Engineer: The target is a gene transfer agent family protein from Hyphomicrobiales: MARDARIELDFADGTYSFRLGWGELATLQEECDAGPYMILHRLHSHQWLIQDIANVIRLGLVGGGLPPAEALKKVRQYVERRPPLENHPIAIAVISAGLLGAPEEPVGEQEAPVPEAA

The starting minibinder is: SEELVRYNRRKMKELIKLVEILGDEEVARLAEKALDALYRYSQDLTLTNYILFMQAYSRAQKAVREFLERRAREDGDD

The predicted pose of the binder on its target:
Amino acid sequence: MARDARIELDFADGTYSFRLGWGELATLQEECDAGPYMILHRLHSHQWLIQDIANVIRLGLVGGGLPPAEALKKVRQYVERRPPLENHPIAIAVISAGLLGAPEEPVGEQEAPVPEAA
Amino acid sequence: SEELVRYNRRKMKELIKLVEILGDEEVARLAEKALDALYRYSQDLTLTNYILFMQAYSRAQKAVREFLERRAREDGDD
Repeated sequence: MARDARIELDFADGTYSFRLGWGELATLQEECDAGPYMILHRLHSHQWLIQDIANVIRLGLVGGGLPPAEALKKVRQYVERRPPLENHPIAIAVISAGLLGAPEEPVGEQEAPVPEAA
Repeated sequence: SEELVRYNRRKMKELIKLVEILGDEEVARLAEKALDALYRYSQDLTLTNYILFMQAYSRAQKAVREFLERRAREDGDD
């Protein structure tokens, strides 16, 4: 039940693990020249730069365990060669999970009341 | 945002059509959970609700892919 920055999302050609840990957030801040919360804000308020989408996804993939060269190839193929709005929803989810921790949907939390009615 | 809701309603509509064709109970259950999560996000546009939707949507997509891979294996040789 830990709120970890890791989130699994359908992206490009499959399901990928994304994680913006502290190190990835620091690199993101450097490459986008903005704090991660400012990046989230401009993504959410439609004031984003296209590098916000690409960098969040790439660094999320690296933090999730994809080798950096492979992460770059995926971003070049599925983000940079596609309309930016296709990946905007994923970028928001990845950075939101990095900043808030991915919320867990505990199965027990939703199931507990019914079996214990007695 | 409203734009995210609109975009994801289209994606869910496409998913639901596919799920109905497949006829698998587990896939349908996961798609229903994603639809419920999208509804909740549409009623309360928080980052938490958005993340919950994206997670549920991804689980449904993974289940669809795994179901199709299983069916393809059963129909042919690997």

Analyst: All structures and outcomes here come from computed predictions, not from measurements of affinity.

Engineer: The first mutant changes the binder's leucine 4 to tyrosine and methionine 54 to isoleucine. What happens?

Analyst: Predicted affinity is about unchanged, so the starting design remains the baseline. In helix 1, position 4 trades target Pro89 for His88 and Ile92. In helix 3, position 54 keeps target Leu9 and Ala93 and swaps Ile90 for Pro89, plausibly an even exchange of nonpolar packing.

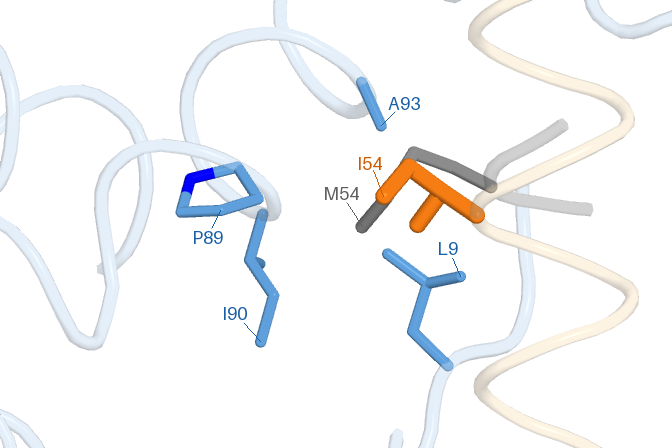
Methionine 54 to isoleucine, with the old side chain gray, the new one orange and target Leu9, Pro89, Ile90 and Ala93 blue. Here and below, any dashes link polar atoms that lie close in one sampled model; the discussion ignores those that don't recur across predictions.

Engineer: What about leucine 52 to lysine with lysine 62 to arginine?

Analyst: The calculation has no real preference, and the baseline stays. Both sit in helix 3. Lys52 still lies against target Pro103, perhaps because its hydrocarbon stem can stand in for leucine. Arg62 rests on target Thr15, which lysine only grazes.

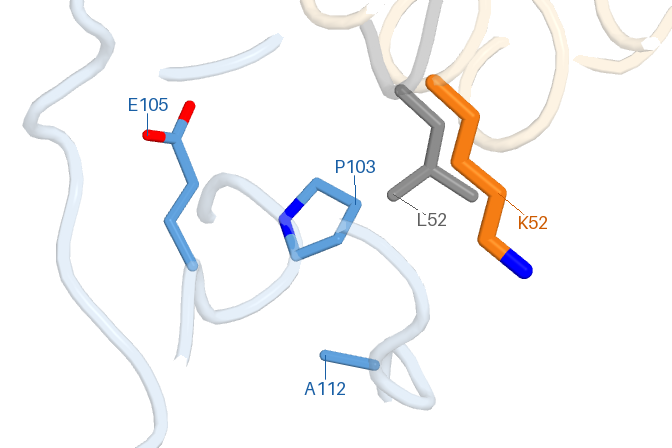
Leucine 52 to lysine, near target Pro103 and Glu105.

Engineer: And serine 58 to lysine with lysine 62 to threonine?

Analyst: That mutant is strongly disfavored by the calculation. Binder Ser58 sits against target Leu9 and hydrogen-bonds to the Asp10 backbone, while Lys62 makes little contact. A long lysine may not fit the serine's space, but the mutant cannot be placed reliably.

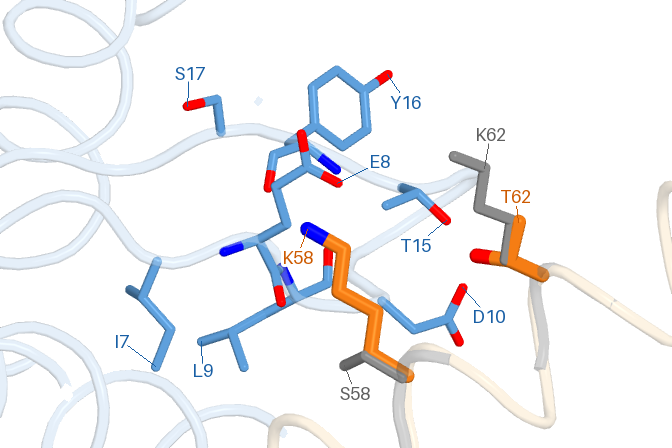
Serine 58 to lysine and lysine 62 to threonine, overlaid on the earlier pose near target Leu9, Asp10 and Thr15.

Engineer: How do tyrosine 50 to leucine and leucine 52 to asparagine fare?

Analyst: Predicted affinity decreases. Binder Tyr50 covers target Pro89, Ile92 and Ala93 and hydrogen-bonds to the Pro89 backbone. Leucine's side chain cannot make that bond, and polar Asn52 may suit target Pro103 less well. The new contacts are too uncertain to confirm either reason.

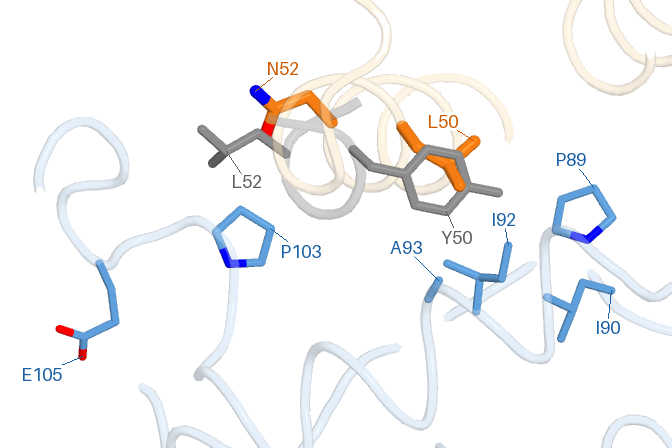
Tyrosine 50 to leucine and leucine 52 to asparagine, with target Pro89, Ile92, Ala93 and Pro103.

Engineer: In helix 2, what of glutamate 32 to lysine and aspartate 36 to asparagine?

Analyst: The pair is computed to be favorable and becomes the baseline. Neither original residue holds a contact, nor does Lys32, but Asn36 hydrogen-bonds to the backbone of target Ala112. Shedding negative charge may also suit the target's glutamate-rich tail. The gain comes despite binder Leu47 losing target Leu40, and binder Arg59 losing its salt bridge to target Glu105.

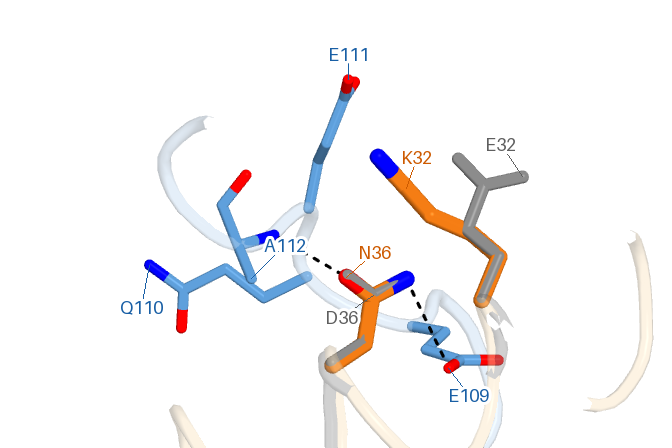
Glutamate 32 to lysine and aspartate 36 to asparagine near target Glu109, Glu111 and Ala112, with the old binder overlaid on the new pose.

Engineer: From there, serine 1 to histidine and leucine 47 to histidine?

Analyst: Predicted affinity decreases sharply. Binder Ser1 only brushes target His44, whereas Leu47, in helix 3, leans on target Leu100. A polar ring may spoil that greasy contact, though the mutant has no dependable modelled placement.

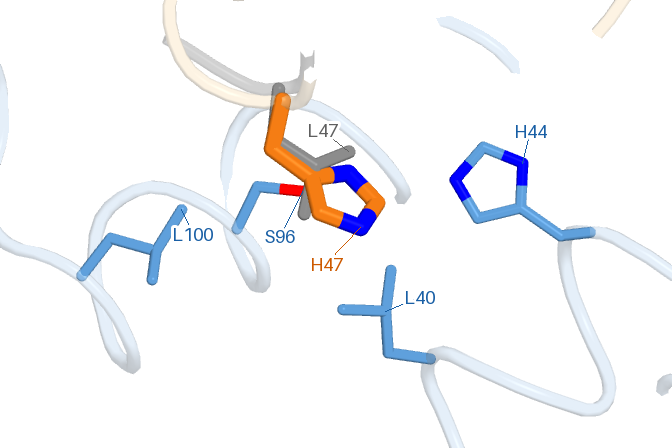
Leucine 47 to histidine, beside target Leu40, His44 and Leu100.

Engineer: What about leucine 4 to arginine with leucine 47 to tyrosine?

Analyst: The calculation strongly disfavors it. The baseline's leucines meet target Ile92 and Leu100, respectively. Added charge and bulk could disrupt those nonpolar contacts, but where this mutant sits is uncertain.

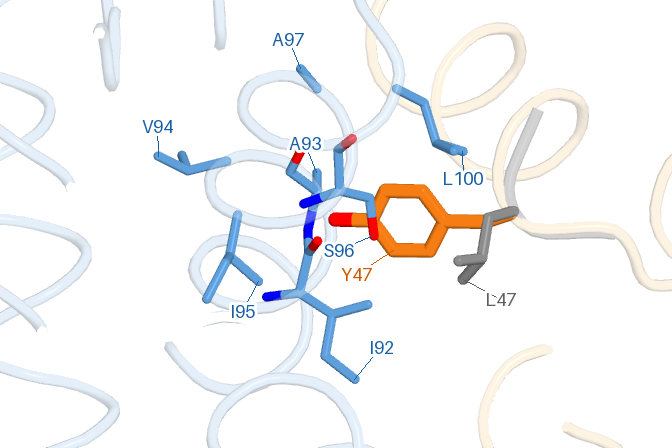
Leucine 47 to tyrosine, overlaid on the earlier pose near target Ser96, Ala97 and Leu100.

Engineer: And serine 1 to glutamine with lysine 33 to asparagine?

Analyst: This is computed to be unfavorable. Gln1 settles against target His44, Asn33 in helix 2 loses lysine's faint touch on target Glu105, and binder Arg59 regains its salt bridge there. These contacts do not explain the decline.

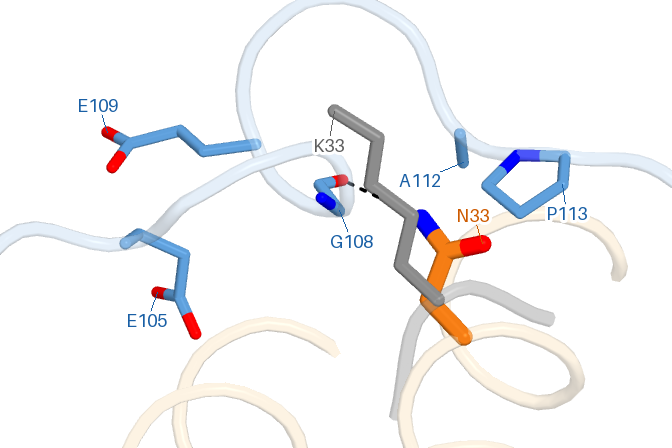
Lysine 33 to asparagine, near target Glu105 and Glu109.

Engineer: What follows from lysine 13 to valine and arginine 65 to threonine?

Analyst: Predicted affinity decreases. Lys13, in helix 1, scarcely reaches the target. Arg65, in helix 3, forms a salt bridge with target Asp10, rests on Gly14 and hydrogen-bonds to Thr15. Neither replacement holds a contact, so losing arginine's reach and charge is a plausible cause.

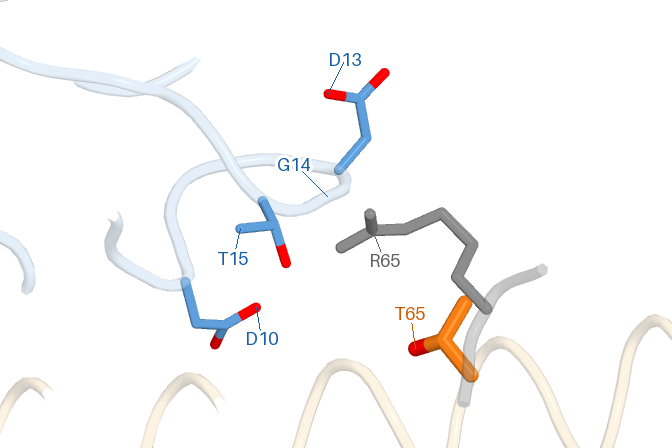
Arginine 65 to threonine, with target Asp10, Gly14 and Thr15.

Engineer: How about leucine 4 to phenylalanine and methionine 54 to arginine?

Analyst: They are computed to be highly unfavorable. Binder Leu4 touches target Ile92, and Met54 nestles among target Pro89, Ile90 and Ala93. Burying a charge in that nonpolar patch would probably be costly, although no trustworthy pose emerges to show it.

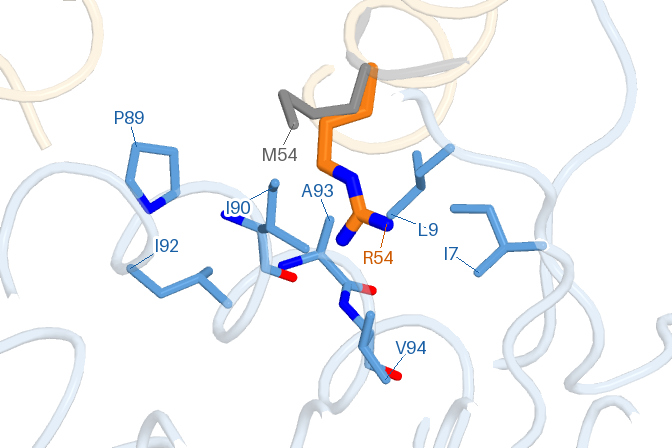
Methionine 54 to arginine, overlaid on the earlier pose among target Leu9, Pro89, Ile90 and Ala93.

Engineer: And asparagine 36 to tyrosine with serine 58 to arginine?

Analyst: Predicted affinity decreases greatly, and the binder docks differently. Tyr36 lies against target Pro106 and Ala112 in place of asparagine's hydrogen bond. Arg58 loses serine's hold on target Leu9 and Asp10. As with lysine, a long, charged side chain at 58 may not fit against that strand.

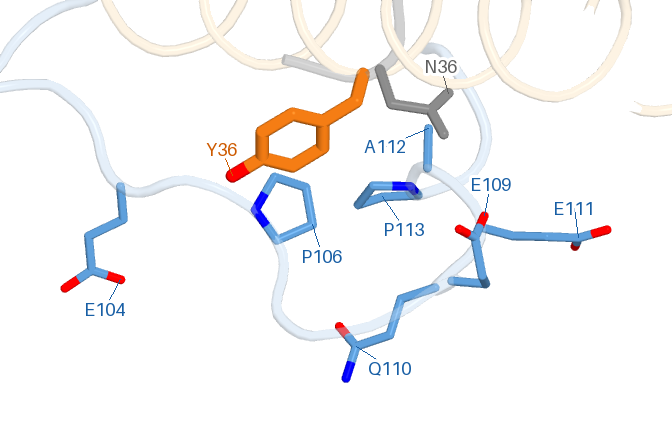
Asparagine 36 to tyrosine, near target Pro106 and Ala112.

Engineer: What do lysine 13 to glutamate and leucine 35 to phenylalanine do?

Analyst: They are computed to be roughly neutral, and neither is kept. Position 13 loses a glancing contact with target Ala118, and position 35, in helix 2, comes away from target Pro115. That suggests the tip of the target's tail contributes little.

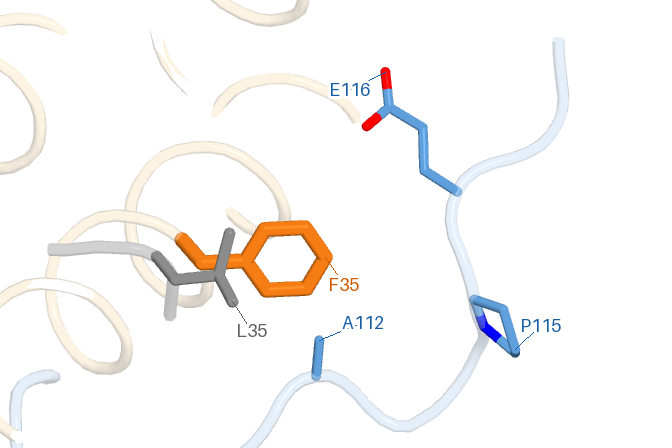
Leucine 35 to phenylalanine, near target Ala112, Pro115 and Glu116.

Engineer: What about lysine 32 to glutamate with threonine 48 to aspartate?

Analyst: Predicted affinity hardly moves, so the baseline stands. In helix 3, Asp48 keeps threonine's contact with target Pro103 and adds a salt bridge to target Arg3. Position 32 has no lasting contact either way. Its restored negative charge might offset the bridge, or both edits might matter little.

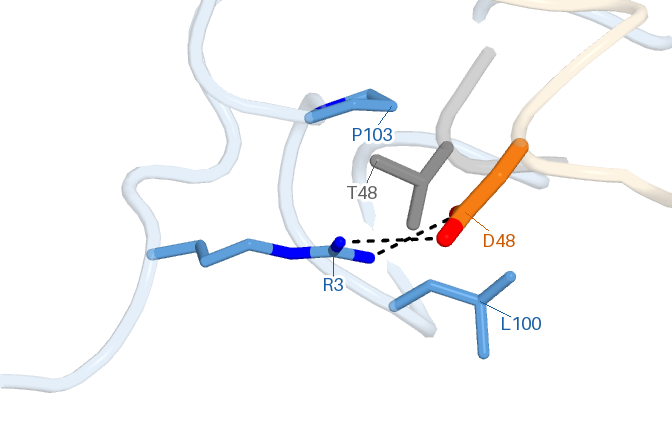
Threonine 48 to aspartate, with target Arg3, Leu100 and Pro103.

Engineer: And leucine 47 to tyrosine with methionine 54 to tyrosine?

Analyst: This mutant is heavily disfavored by the calculation. Position 47 moves from target Leu100 to His44 and Ile92, while position 54 loses target Pro89, Ile90 and Ala93. The rigid rings may be too bulky for sites that accommodate aliphatic side chains.

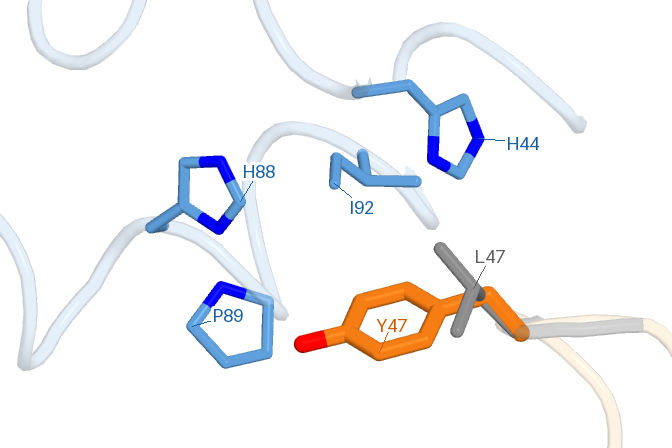
Leucine 47 to tyrosine near target His44 and Ile92, with the old binder overlaid on the new pose.

Engineer: How does tyrosine 7 to valine with tyrosine 50 to isoleucine compare?

Analyst: There is a large decrease in predicted affinity. Val7, in helix 1, no longer reaches target Pro89. Ile50 merely skims target Ile92, without tyrosine's broad packing or backbone hydrogen bond. Short, branched side chains seem unable to cover this surface as the rings do.

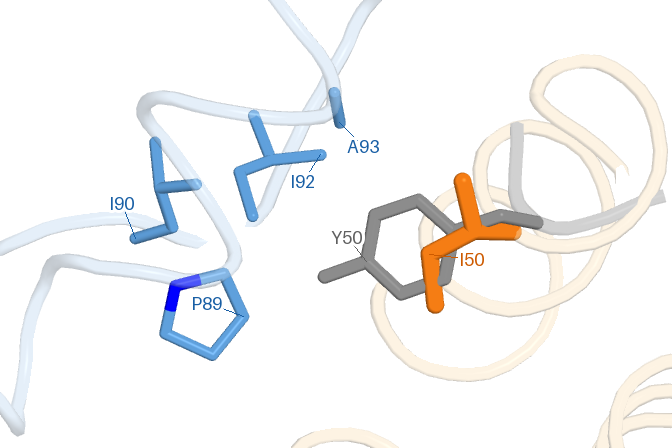
Tyrosine 50 to isoleucine, beside target Pro89, Ile92 and Ala93.

Engineer: What about leucine 47 to histidine with leucine 52 to lysine?

Analyst: That is computed to be very unfavorable. Contacts alone do not explain it: His47 keeps target Leu100 and adds Leu40, and Lys52 keeps target Pro103. Since Lys52 is tolerated in another pairing, suspicion falls on the polar histidine between leucines, though no mutant tests it alone.

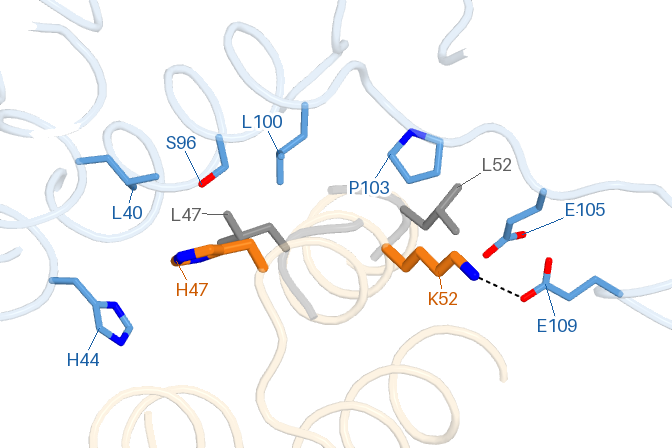
Leucine 47 to histidine and leucine 52 to lysine, with target Leu40, Leu100 and Pro103.

Engineer: And asparagine 8 to phenylalanine with threonine 48 to aspartate?

Analyst: The calculation strongly favors this mutant, which becomes the baseline. In helix 1, Phe8 reaches target Pro89, where asparagine has no stable contact, and Asp48 again pairs with target Arg3. Binder Ile51 also gains target Ala102, while binder Leu4 leaves target Ile92. Aromatic rings stack well on proline, so that packing and the salt bridge may both help, but their shares cannot be separated.

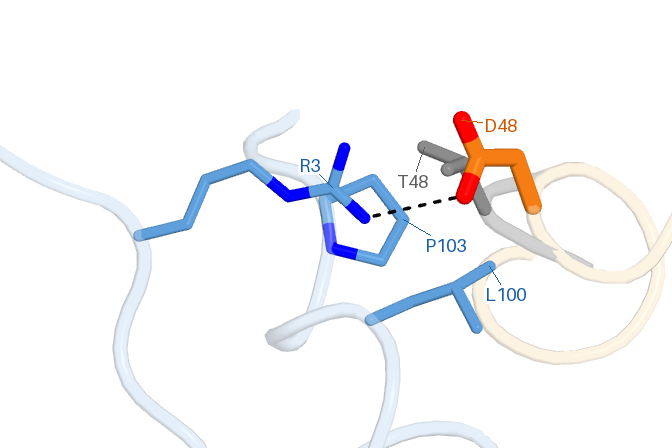
Threonine 48 to aspartate, beside target Arg3 and Pro103.

Engineer: What happens with phenylalanine 8 to isoleucine and aspartate 48 to threonine?

Analyst: Predicted affinity decreases steeply, so the baseline stays. Ile8 still touches target Pro89 and Thr48 still touches target Pro103, but the bridge to target Arg3 is gone. Merely reaching the proline appears insufficient: the ring, the charge or both seem to matter.

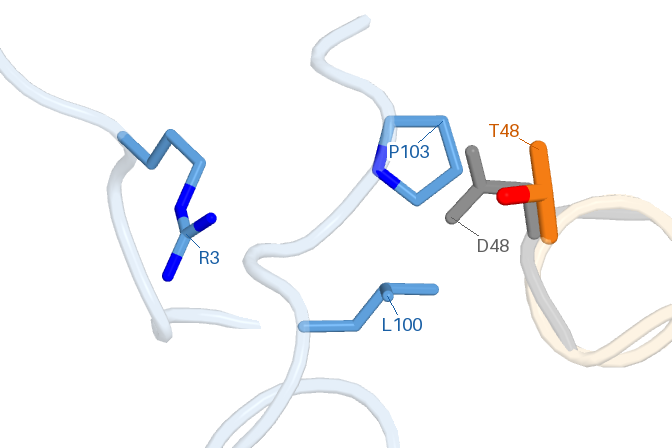
Aspartate 48 to threonine, near target Arg3 and Pro103.

Engineer: Which design is best overall?

Analyst: The one carrying asparagine 8 to phenylalanine, glutamate 32 to lysine, aspartate 36 to asparagine and threonine 48 to aspartate. The calculation strongly favors it over the start and models its interface with confidence.

Its sequence is: SEELVRYFRRKMKELIKLVEILGDEEVARLAKKALNALYRYSQDLTLDNYILFMQAYSRAQKAVREFLERRAREDGDD

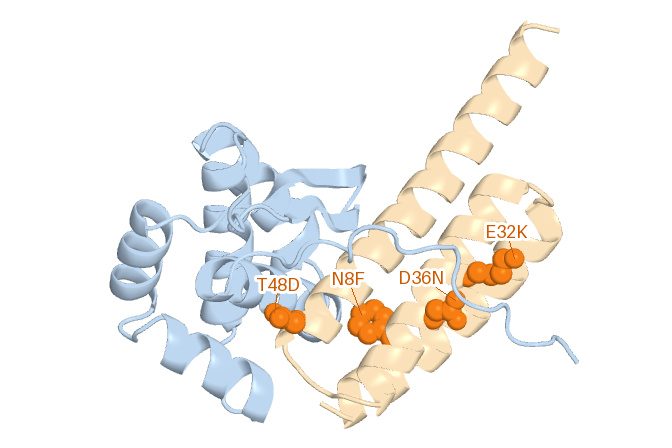
The final complex, with the target pale blue, the binder pale orange and side chains that differ from the start as orange spheres.

Engineer: What does this target want from a binder?

Analyst: The predictions favor a largely nonpolar face on helix 3: Leu47 against target Leu100, Ile51 against target Ser96 and Pro103, and methionine, or perhaps isoleucine, at 54 against target Ala93. Around target Pro89 they favor aromatic rings at binder positions 7, 8 and 50, with Tyr50 also bonding to the backbone.

The favored polar contacts flank that core: a small Ser58 and a long, positive Arg65 at target Asp10, and Asp48 at target Arg3. Helix 2 is favored with less negative charge, carrying Lys32 and Asn36.

Because the edits come in pairs, preferences at single positions are inferences. With that caution, the predictions favor avoiding histidine or tyrosine at 47, arginine or tyrosine at 54, long positive side chains at 58, aliphatic replacements for Tyr50 and a short side chain at 65.